Mutating a nanobody against a Paenibacillus stress protein

The target was a stress protein from Paenibacillus: MYEHLVLLKVKDSFTAEQREETVKKALAFKEEVPGILGISAGVIETENPQHKQGFALALRLTFEDKQACLHYDAHPAHQAFLKEVGPYIEEIIIADYPF

The starting nanobody, numbered sequentially along its chain, was: QVQLQESGGGLVQPGGSLTLSCAASGYTAYILAMGWFRQAPGKENEGVAAINIYDGSTTYADSVKGRFTISRDNAKDTVYLRMNSLKPEDTAIYYCASKYSSGLDFGDYDYWGQGTQVTVSS

Predicted complex (target, then binder):
Amino acid sequence: MYEHLVLLKVKDSFTAEQREETVKKALAFKEEVPGILGISAGVIETENPQHKQGFALALRLTFEDKQACLHYDAHPAHQAFLKEVGPYIEEIIIADYPF
Amino acid sequence: QVQLQESGGGLVQPGGSLTLSCAASGYTAYILAMGWFRQAPGKENEGVAAINIYDGSTTYADSVKGRFTISRDNAKDTVYLRMNSLKPEDTAIYYCASKYSSGLDFGDYDYWGQGTQVTVSS
């Protein structure tokens, strides 16, 4: 199996409503993208600023294998998501690992 | 994670033009900015141009403003550097770079290409 963790830092102009909509769109990937075994996503609630470093959204995708994760990167659903959200993203942290 | 490959370098006369290409592959969806850098013999690496992948904003070094244009292909993971009115001082190895942050300053680039030589001979 292959884990894909993503943290998003977003512009202040990206509203709380837009952040919640982004979470809902990410969760829909489970039904749209082949090879996703599990997904979670959320608005980060970490209270200590030193622990979250300004990051606002977290995504966790579990894939069947690394190849499924690579296909997700280029998948039309993922590309459409980034076309909509990408103008508001300031920084991305990615952690990928097999298990 | 991301591989970058430059092309389009070569020998050109002063006043001439050249277009460099940089093709990105691998996990390219999360690239937020790409830039061009150059290193002349005996000099430090310097930023030349940068573009934000999703909002299209650009920045240029003062030494190339009005002569160089950075652009991207909407259908491909490719950025270009069109270089006009080339001068001998533009002679350098040109590197493509990418990062996972949207700032257009020339700091903190994560992934780098191997470089392509541009030579402007008088």
């Amino acid at each position: 199996m292959y884990e894909h963790l993503v943290l998003l830092k977003v512009k202040d102009s990206f509203t709380a409503e837009q952040r919640e909509e982004t979470v809902k769109k990410a969760l829909a990937f489970k039904e749209e993208v082949p090879g996703i075994l599990g997904i979670s996503a959320g608005v980060i609630e970490t209270e200590n600023p030193q622990h979250k470093q300004g990051f606002a959204l977290a995504l966790r995708l579990t894939f069947e294998d690394k190849q499924a994760c690579l296909h997700y990167d280029a998948h039309p659903a993922h590309q459409a998501f980034l076309k909509e959200v990408g103008p508001y993203i300031e920084e991305i942290i990615i952690a990928d690992y097999p298990f | 994670q991301v591989q970058l490959q430059e092309s389009g370098g070569g020998l050109v006369q002063p006043g001439g033009s050249l277009t460099l290409s940089c093709a990105a592959s691998g996990y390219t969806a999360y690239i937020l900015a790409m830039g061009w850098f150059r290193q002349a013999p005996g000099k430090e690496n310097e930023g030349v141009a940068a573009i934000n992948i999703y909002d299209g904003s650009t920045t240029y070094a003062d030494s190339v403003k009005g002569r160089f244009t950075i652009s991207r292909d909407n259908a491909k993971d490719t950025v270009y550097l069109r270089m006009n009115s080339l001068k001998p001082e533009d002679t350098a190895i040109y590197y493509c770079a990418s990062k996972y942050s949207s700032g257009l300053d020339f700091g903190d680039y994560d992934y780098w290409g191997q470089g392509t030589q541009v030579t402007v001979s008088s």

Every structure and outcome here came from computational prediction, and nothing was measured in a lab.

Step 1. The mutation D55E, in the binder's CDR2, made predicted binding stronger. Asp55 had only grazed the target's Lys11, whereas Glu55 formed a salt bridge with it. The extra methylene probably brought the carboxylate within reach. Although the binder's Tyr100 lost a side contact with target Ile92, this became the best design so far.

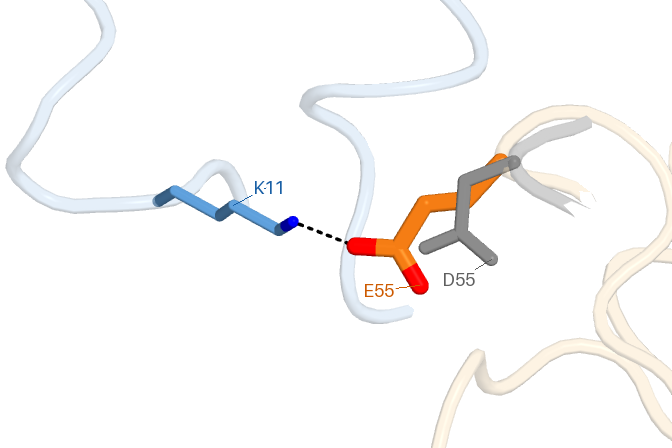
D55E beside target Lys11, with the old side chain in gray, the new one in orange and the target in blue. Here and below, any dashes link polar atoms that lie close in one sampled model; the description keeps to bonds found in a majority of the models.

Step 2. With Y30V/E55Y, predicted affinity was far lower. In CDR1, Tyr30 had hydrogen-bonded to the target's His4 and His78 and nestled against Leu82, Ile92 and Ile94. Valine could not supply those bonds, nor could tyrosine at 55 supply the charge for Lys11. The variant had no reliable docked structure, so the two effects could not be separated.

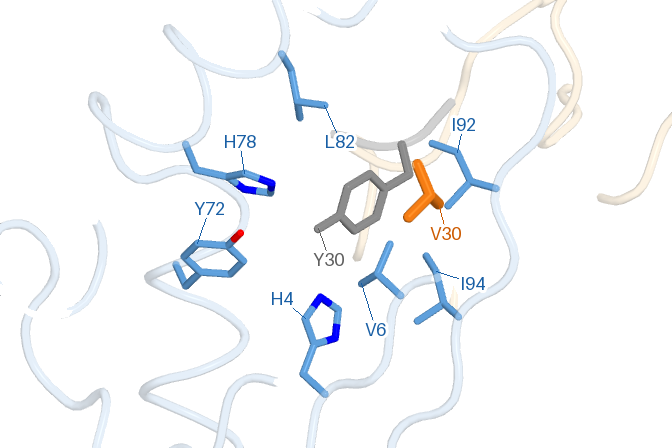
Y30V laid onto the earlier design's pose, near target His4, His78, Ile92 and Ile94.

Step 3. Y30F on its own weakened predicted binding. The ring still lay among the target's Val6, His78, Leu82, Ile92 and Ile94, but the hydrogen bonds to His4 and His78 disappeared with the hydroxyl. This suggested that the pocket rewarded a polar tip as well as an aromatic ring.

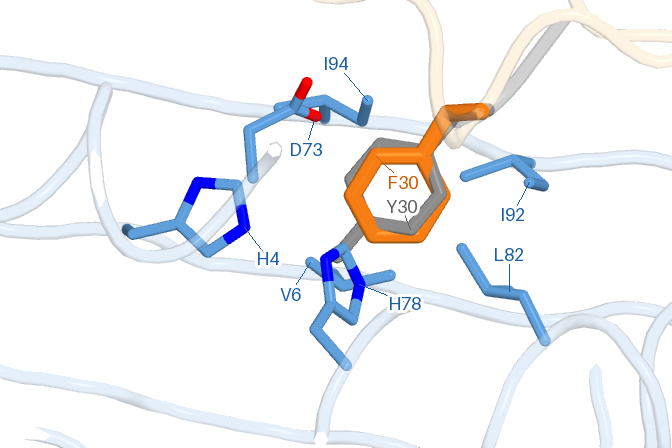
Y30F among target His4, Val6, His78, Leu82, Ile92 and Ile94.

Step 4. Next came Y30D, for which predicted affinity fell sharply. No dependable binding arrangement emerged. Aspartate can accept hydrogen bonds, but it was probably too short to replace tyrosine at the target's histidines, and its charge would be costly to bury among hydrophobic side chains.

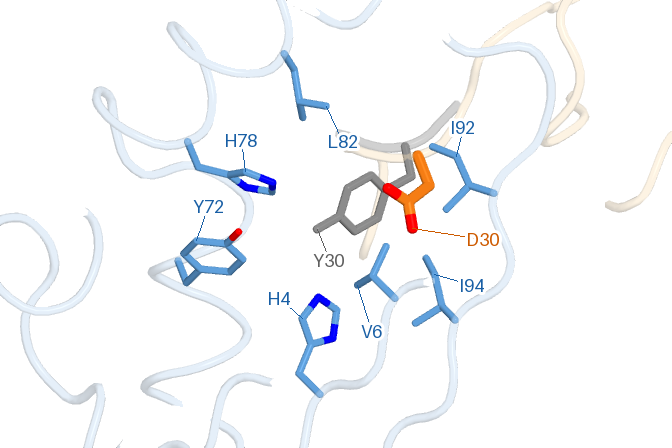
Y30D superimposed on the earlier design's pose, with target His4, Val6, His78 and Ile92.

Step 5. In CDR3, S101Y/S102L gave much weaker predicted binding. Ser101 had rested against the target's Glu91, and Ser102 had paired backbone to backbone with Glu90. Two bulky side chains may have crowded this strand, but the variant's placement was too uncertain to tell.

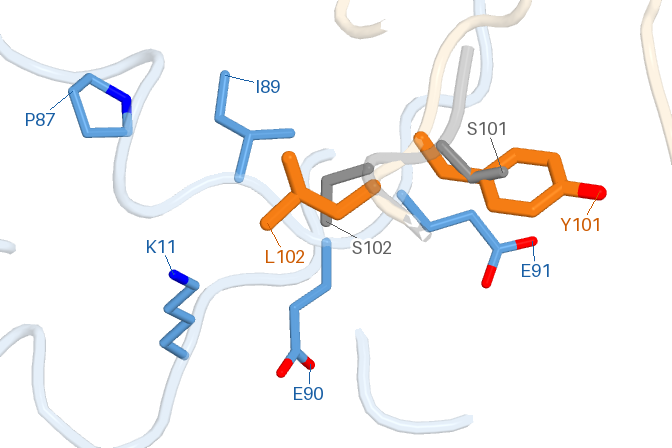
S101Y/S102L near target Ile89, Glu90 and Glu91.

Step 6. Predicted affinity for L32V/Y54W was far lower. Leu32 of CDR1 had touched the target's Ile89, Glu91 and Ile92, while Tyr54 of CDR2 lay along a helix at Leu82, Lys83, Gly86 and Pro87. One side chain shrank as the other grew, and without a trustworthy complex, this step could not show which mattered.

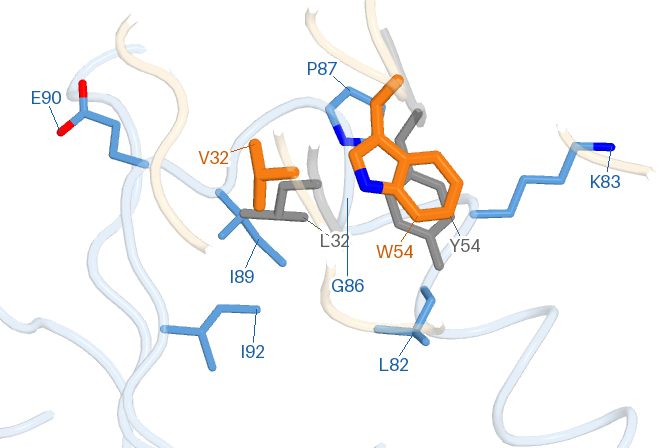
L32V/Y54W with target Leu82, Gly86, Pro87, Ile89 and Ile92.

Step 7. Y27F/S101R raised predicted affinity. In CDR1, Phe27 kept the tyrosine's contacts with the target's Cys69, Leu70 and Asp73 and also reached Lys66. The old hydroxyl had made no hydrogen bond to the target, so it was probably dispensable. Arg101 stayed against Glu91, now offering a complementary charge, while the binder's Tyr54 lost touch with Lys83. Neither mutation could be credited alone, and both joined the best design so far.

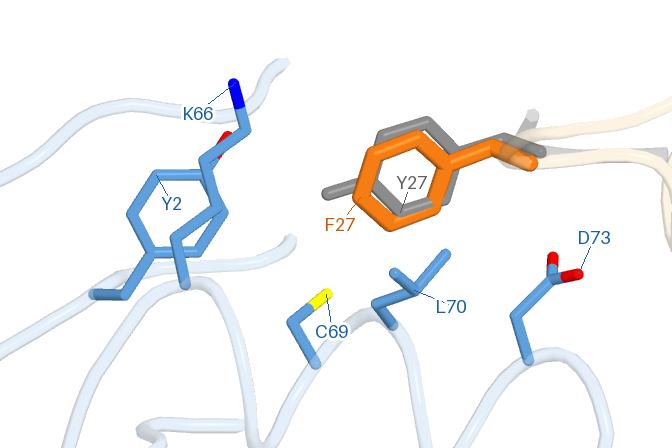
Y27F beside target Lys66, Cys69, Leu70 and Asp73.

Step 8. The pair Y54N/R101F left predicted binding much weaker. Asparagine removed the ring that had covered the target's Leu82, Gly86 and Pro87, and phenylalanine removed the positive charge beside Glu91. Either loss could have mattered, since the variant could not be placed on the target with any certainty.

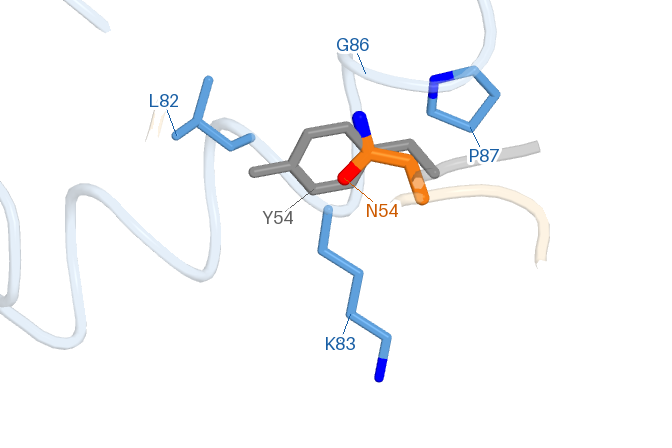
Y54N near target Leu82, Lys83, Gly86 and Pro87.

Step 9. For T28R/A29P, in CDR1, predicted affinity dropped steeply. Both original residues had hydrogen-bonded through their backbones to the target's Asp73, and both bonds vanished; proline has no amide hydrogen to donate. Arg28 formed salt bridges with Asp73 and Asp96, Pro29 met Leu82, and Tyr30 gained a hydrogen bond to Asp73. However, Phe27 left target Cys69 and Tyr100 left Ile94. The new contacts apparently could not compensate for a displaced loop.

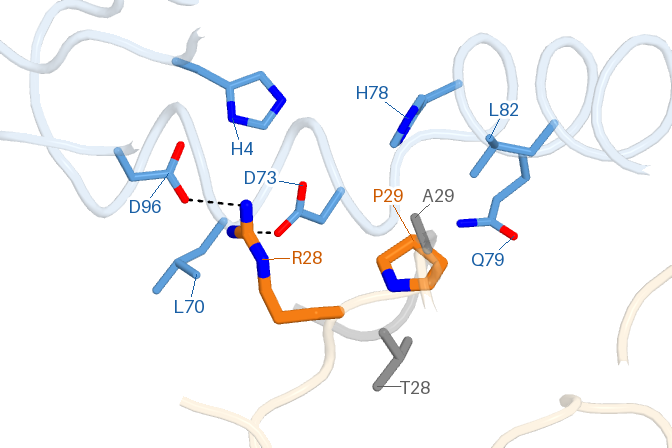
T28R/A29P with target Asp73, Leu82 and Asp96.

Step 10. The single mutation Y54E made predicted binding far weaker. Of the tyrosine's partners on the target, Leu82, Gly86 and Pro87, glutamate retained only Gly86. The binder's Tyr30 also lost its hold on His4. A flexible, charged side chain seemed a poor cover for this nonpolar patch, and the disturbance extended into CDR1.

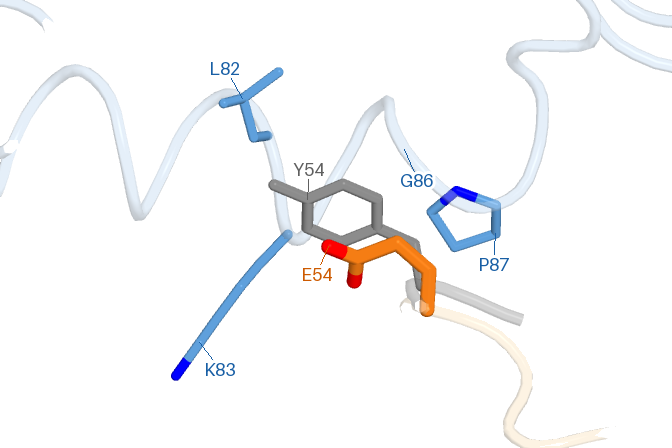
Y54E beside target Leu82, Lys83, Gly86 and Pro87.

Step 11. After Y100L/S102A, predicted affinity was essentially unchanged. Leu100 gave up the ring's contact with the target's Ile94, and Ala102 gave up a side-chain hydrogen bond to the backbone of Glu90. Both kept their main-chain pairing, with Ile92 and Glu90 respectively, which suggested that this pairing mattered more than the lost contacts. The mutations were not carried forward.

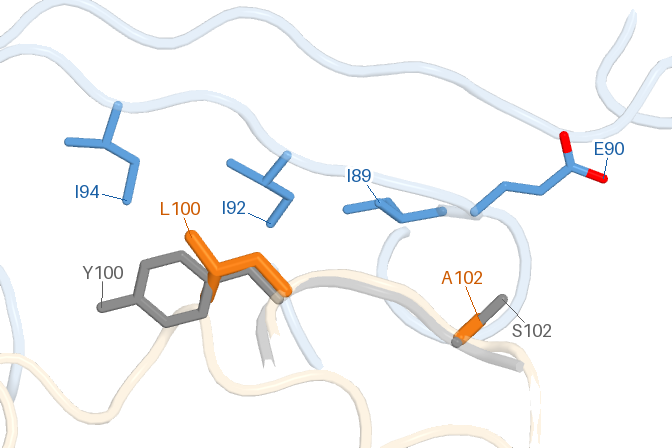
Y100L/S102A along target Glu90, Ile92 and Ile94.

Step 12. S57R/G103N strengthened predicted binding. Neither position, 57 in CDR2 or 103 in CDR3, touched the target consistently before or after, so the contacts did not explain the gain. Both mutations entered the best design so far.

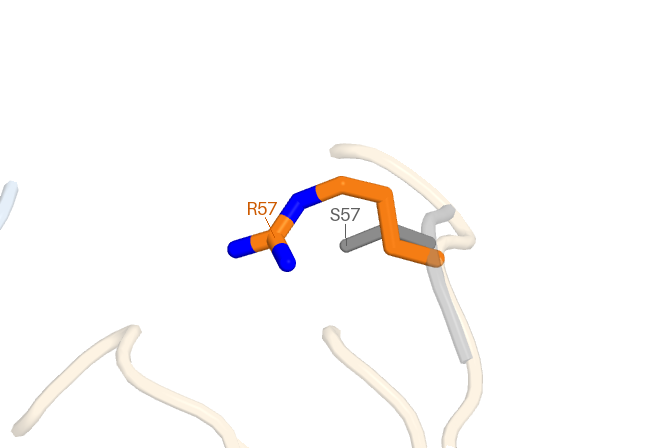
S57R, with no target residue close enough to be drawn.

Step 13. With Y30R/Y54S, predicted binding became much weaker. Arg30 formed salt bridges with the target's Asp73 and Asp96 and still touched Ile94, but it abandoned both histidines, Val6 and Ile92. Ser54 kept Gly86 and Pro87 but no longer reached Leu82. The charge pairs seemed a poor exchange for the two rings, although each mutation's share was unknown.

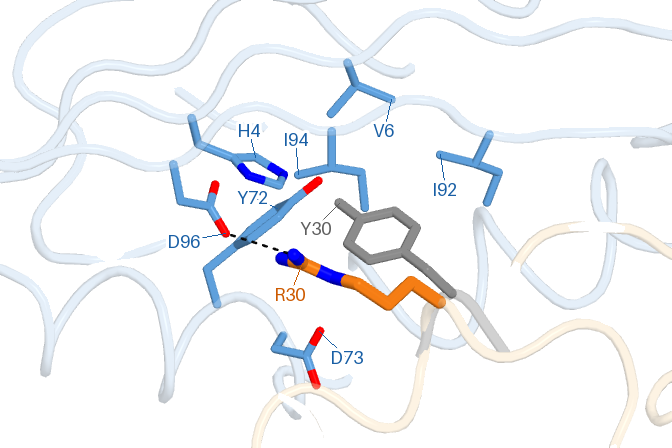
Y30R with target His4, Val6, Asp73, Ile94 and Asp96.

Step 14. E55Q/S102I lowered predicted affinity greatly. Neutral Gln55 traded the salt bridge with target Lys11 for a hydrogen bond to the backbone of Pro87. Ile102 preserved the serine's main-chain pairing with Glu90. The lost charge was the more visible explanation, but a cost from the bulky, branched isoleucine could not be excluded.

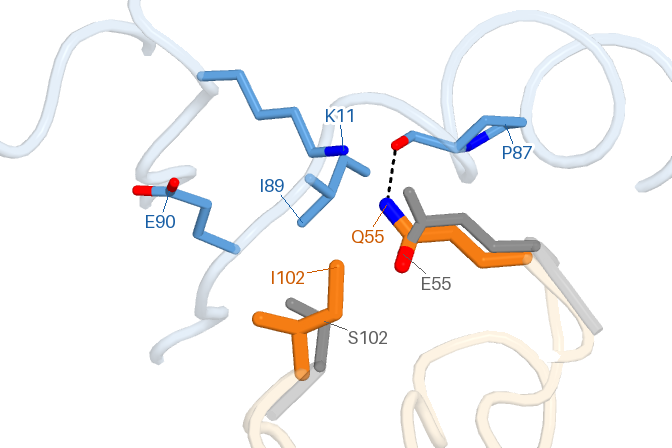
E55Q/S102I near target Lys11, Pro87 and Glu90.

Step 15. Predicted binding was far weaker with F27R/S102T. Arg27 left the target's Cys69 and Leu70 to form salt bridges with Asp73 and Asp96. The binder's Thr28 and Ala29 lost their backbone bonds to Asp73, which Tyr30 engaged instead. Thr102 kept its pairing with Glu90 and added a hydrogen bond there. The rearranged CDR1 therefore looked the likelier cause, though neither mutation was tested alone.

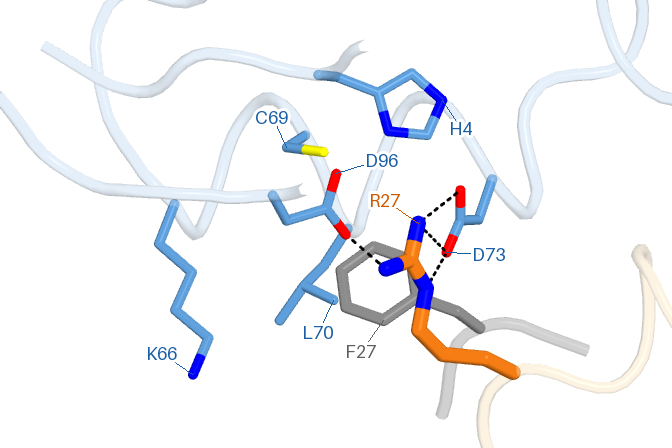
F27R with target Cys69, Leu70, Asp73 and Asp96.

Step 16. L32V by itself gave far lower predicted affinity. Leucine had spanned the target's Ile89, Glu91 and Ile92, but the shorter valine reached only Ile92. Hydrophobic character without the length was evidently insufficient. This mutation alone could have accounted for the drop in step 6, leaving the effect of Trp54 unresolved.

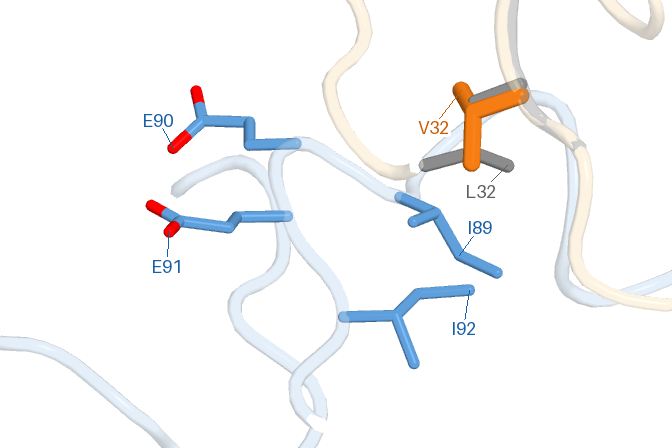
L32V beside target Ile89, Glu91 and Ile92.

The best design overall was the one from step 12, carrying Y27F/D55E/S57R/S101R/G103N. Its predicted binding was far stronger than that of the starting nanobody, and its interface was modelled with confidence, including a salt bridge from Arg101 to the target's Glu91.

Its sequence was: QVQLQESGGGLVQPGGSLTLSCAASGFTAYILAMGWFRQAPGKENEGVAAINIYEGRTTYADSVKGRFTISRDNAKDTVYLRMNSLKPEDTAIYYCASKYRSNLDFGDYDYWGQGTQVTVSS

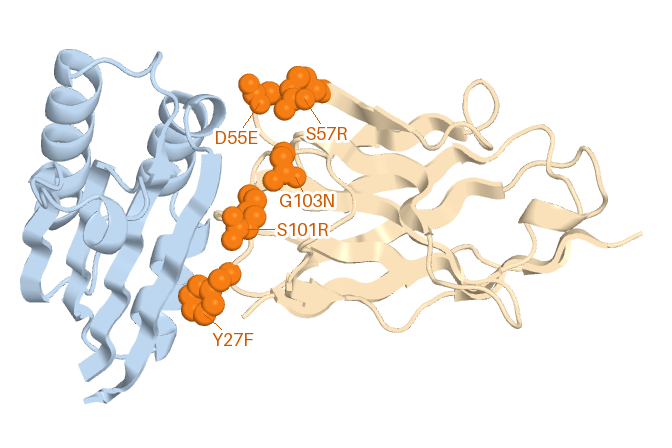
The whole final complex, with the target in pale blue, the binder in pale orange and side chains that differ from the start as orange spheres.

For this target, the predictions favored tyrosine at binder position 30, with its ring against Val6, Ile92 and Ile94 and its hydroxyl at His4 and His78. They favored leucine's reach at 32, and aromatic rings at 27, against Cys69 and Leu70, and at 54, over Leu82, Gly86 and Pro87. Backbone bonds were a feature of every leading design, from binder positions 28 and 29 to Asp73, and from 100 and 102 to Ile92 and Glu90. Leucine at 100 and alanine at 102 were tolerated together.

Charge was favored where it complemented this arrangement: glutamate at 55 for Lys11 and, less certainly, arginine at 101 for Glu91. Arg57 and Asn103 helped as a pair, for reasons unknown.

The predictions argued against shortening Leu32, removing Tyr30's hydroxyl, or placing an acid at 30 or 54. On evidence from paired mutations only, they also disfavored proline at 29, side chains larger than serine at 102, and arginine at 27, 28 or 30. Each of those arginines found the target's Asp73 and Asp96, yet established contacts were lost and predicted binding was much weaker.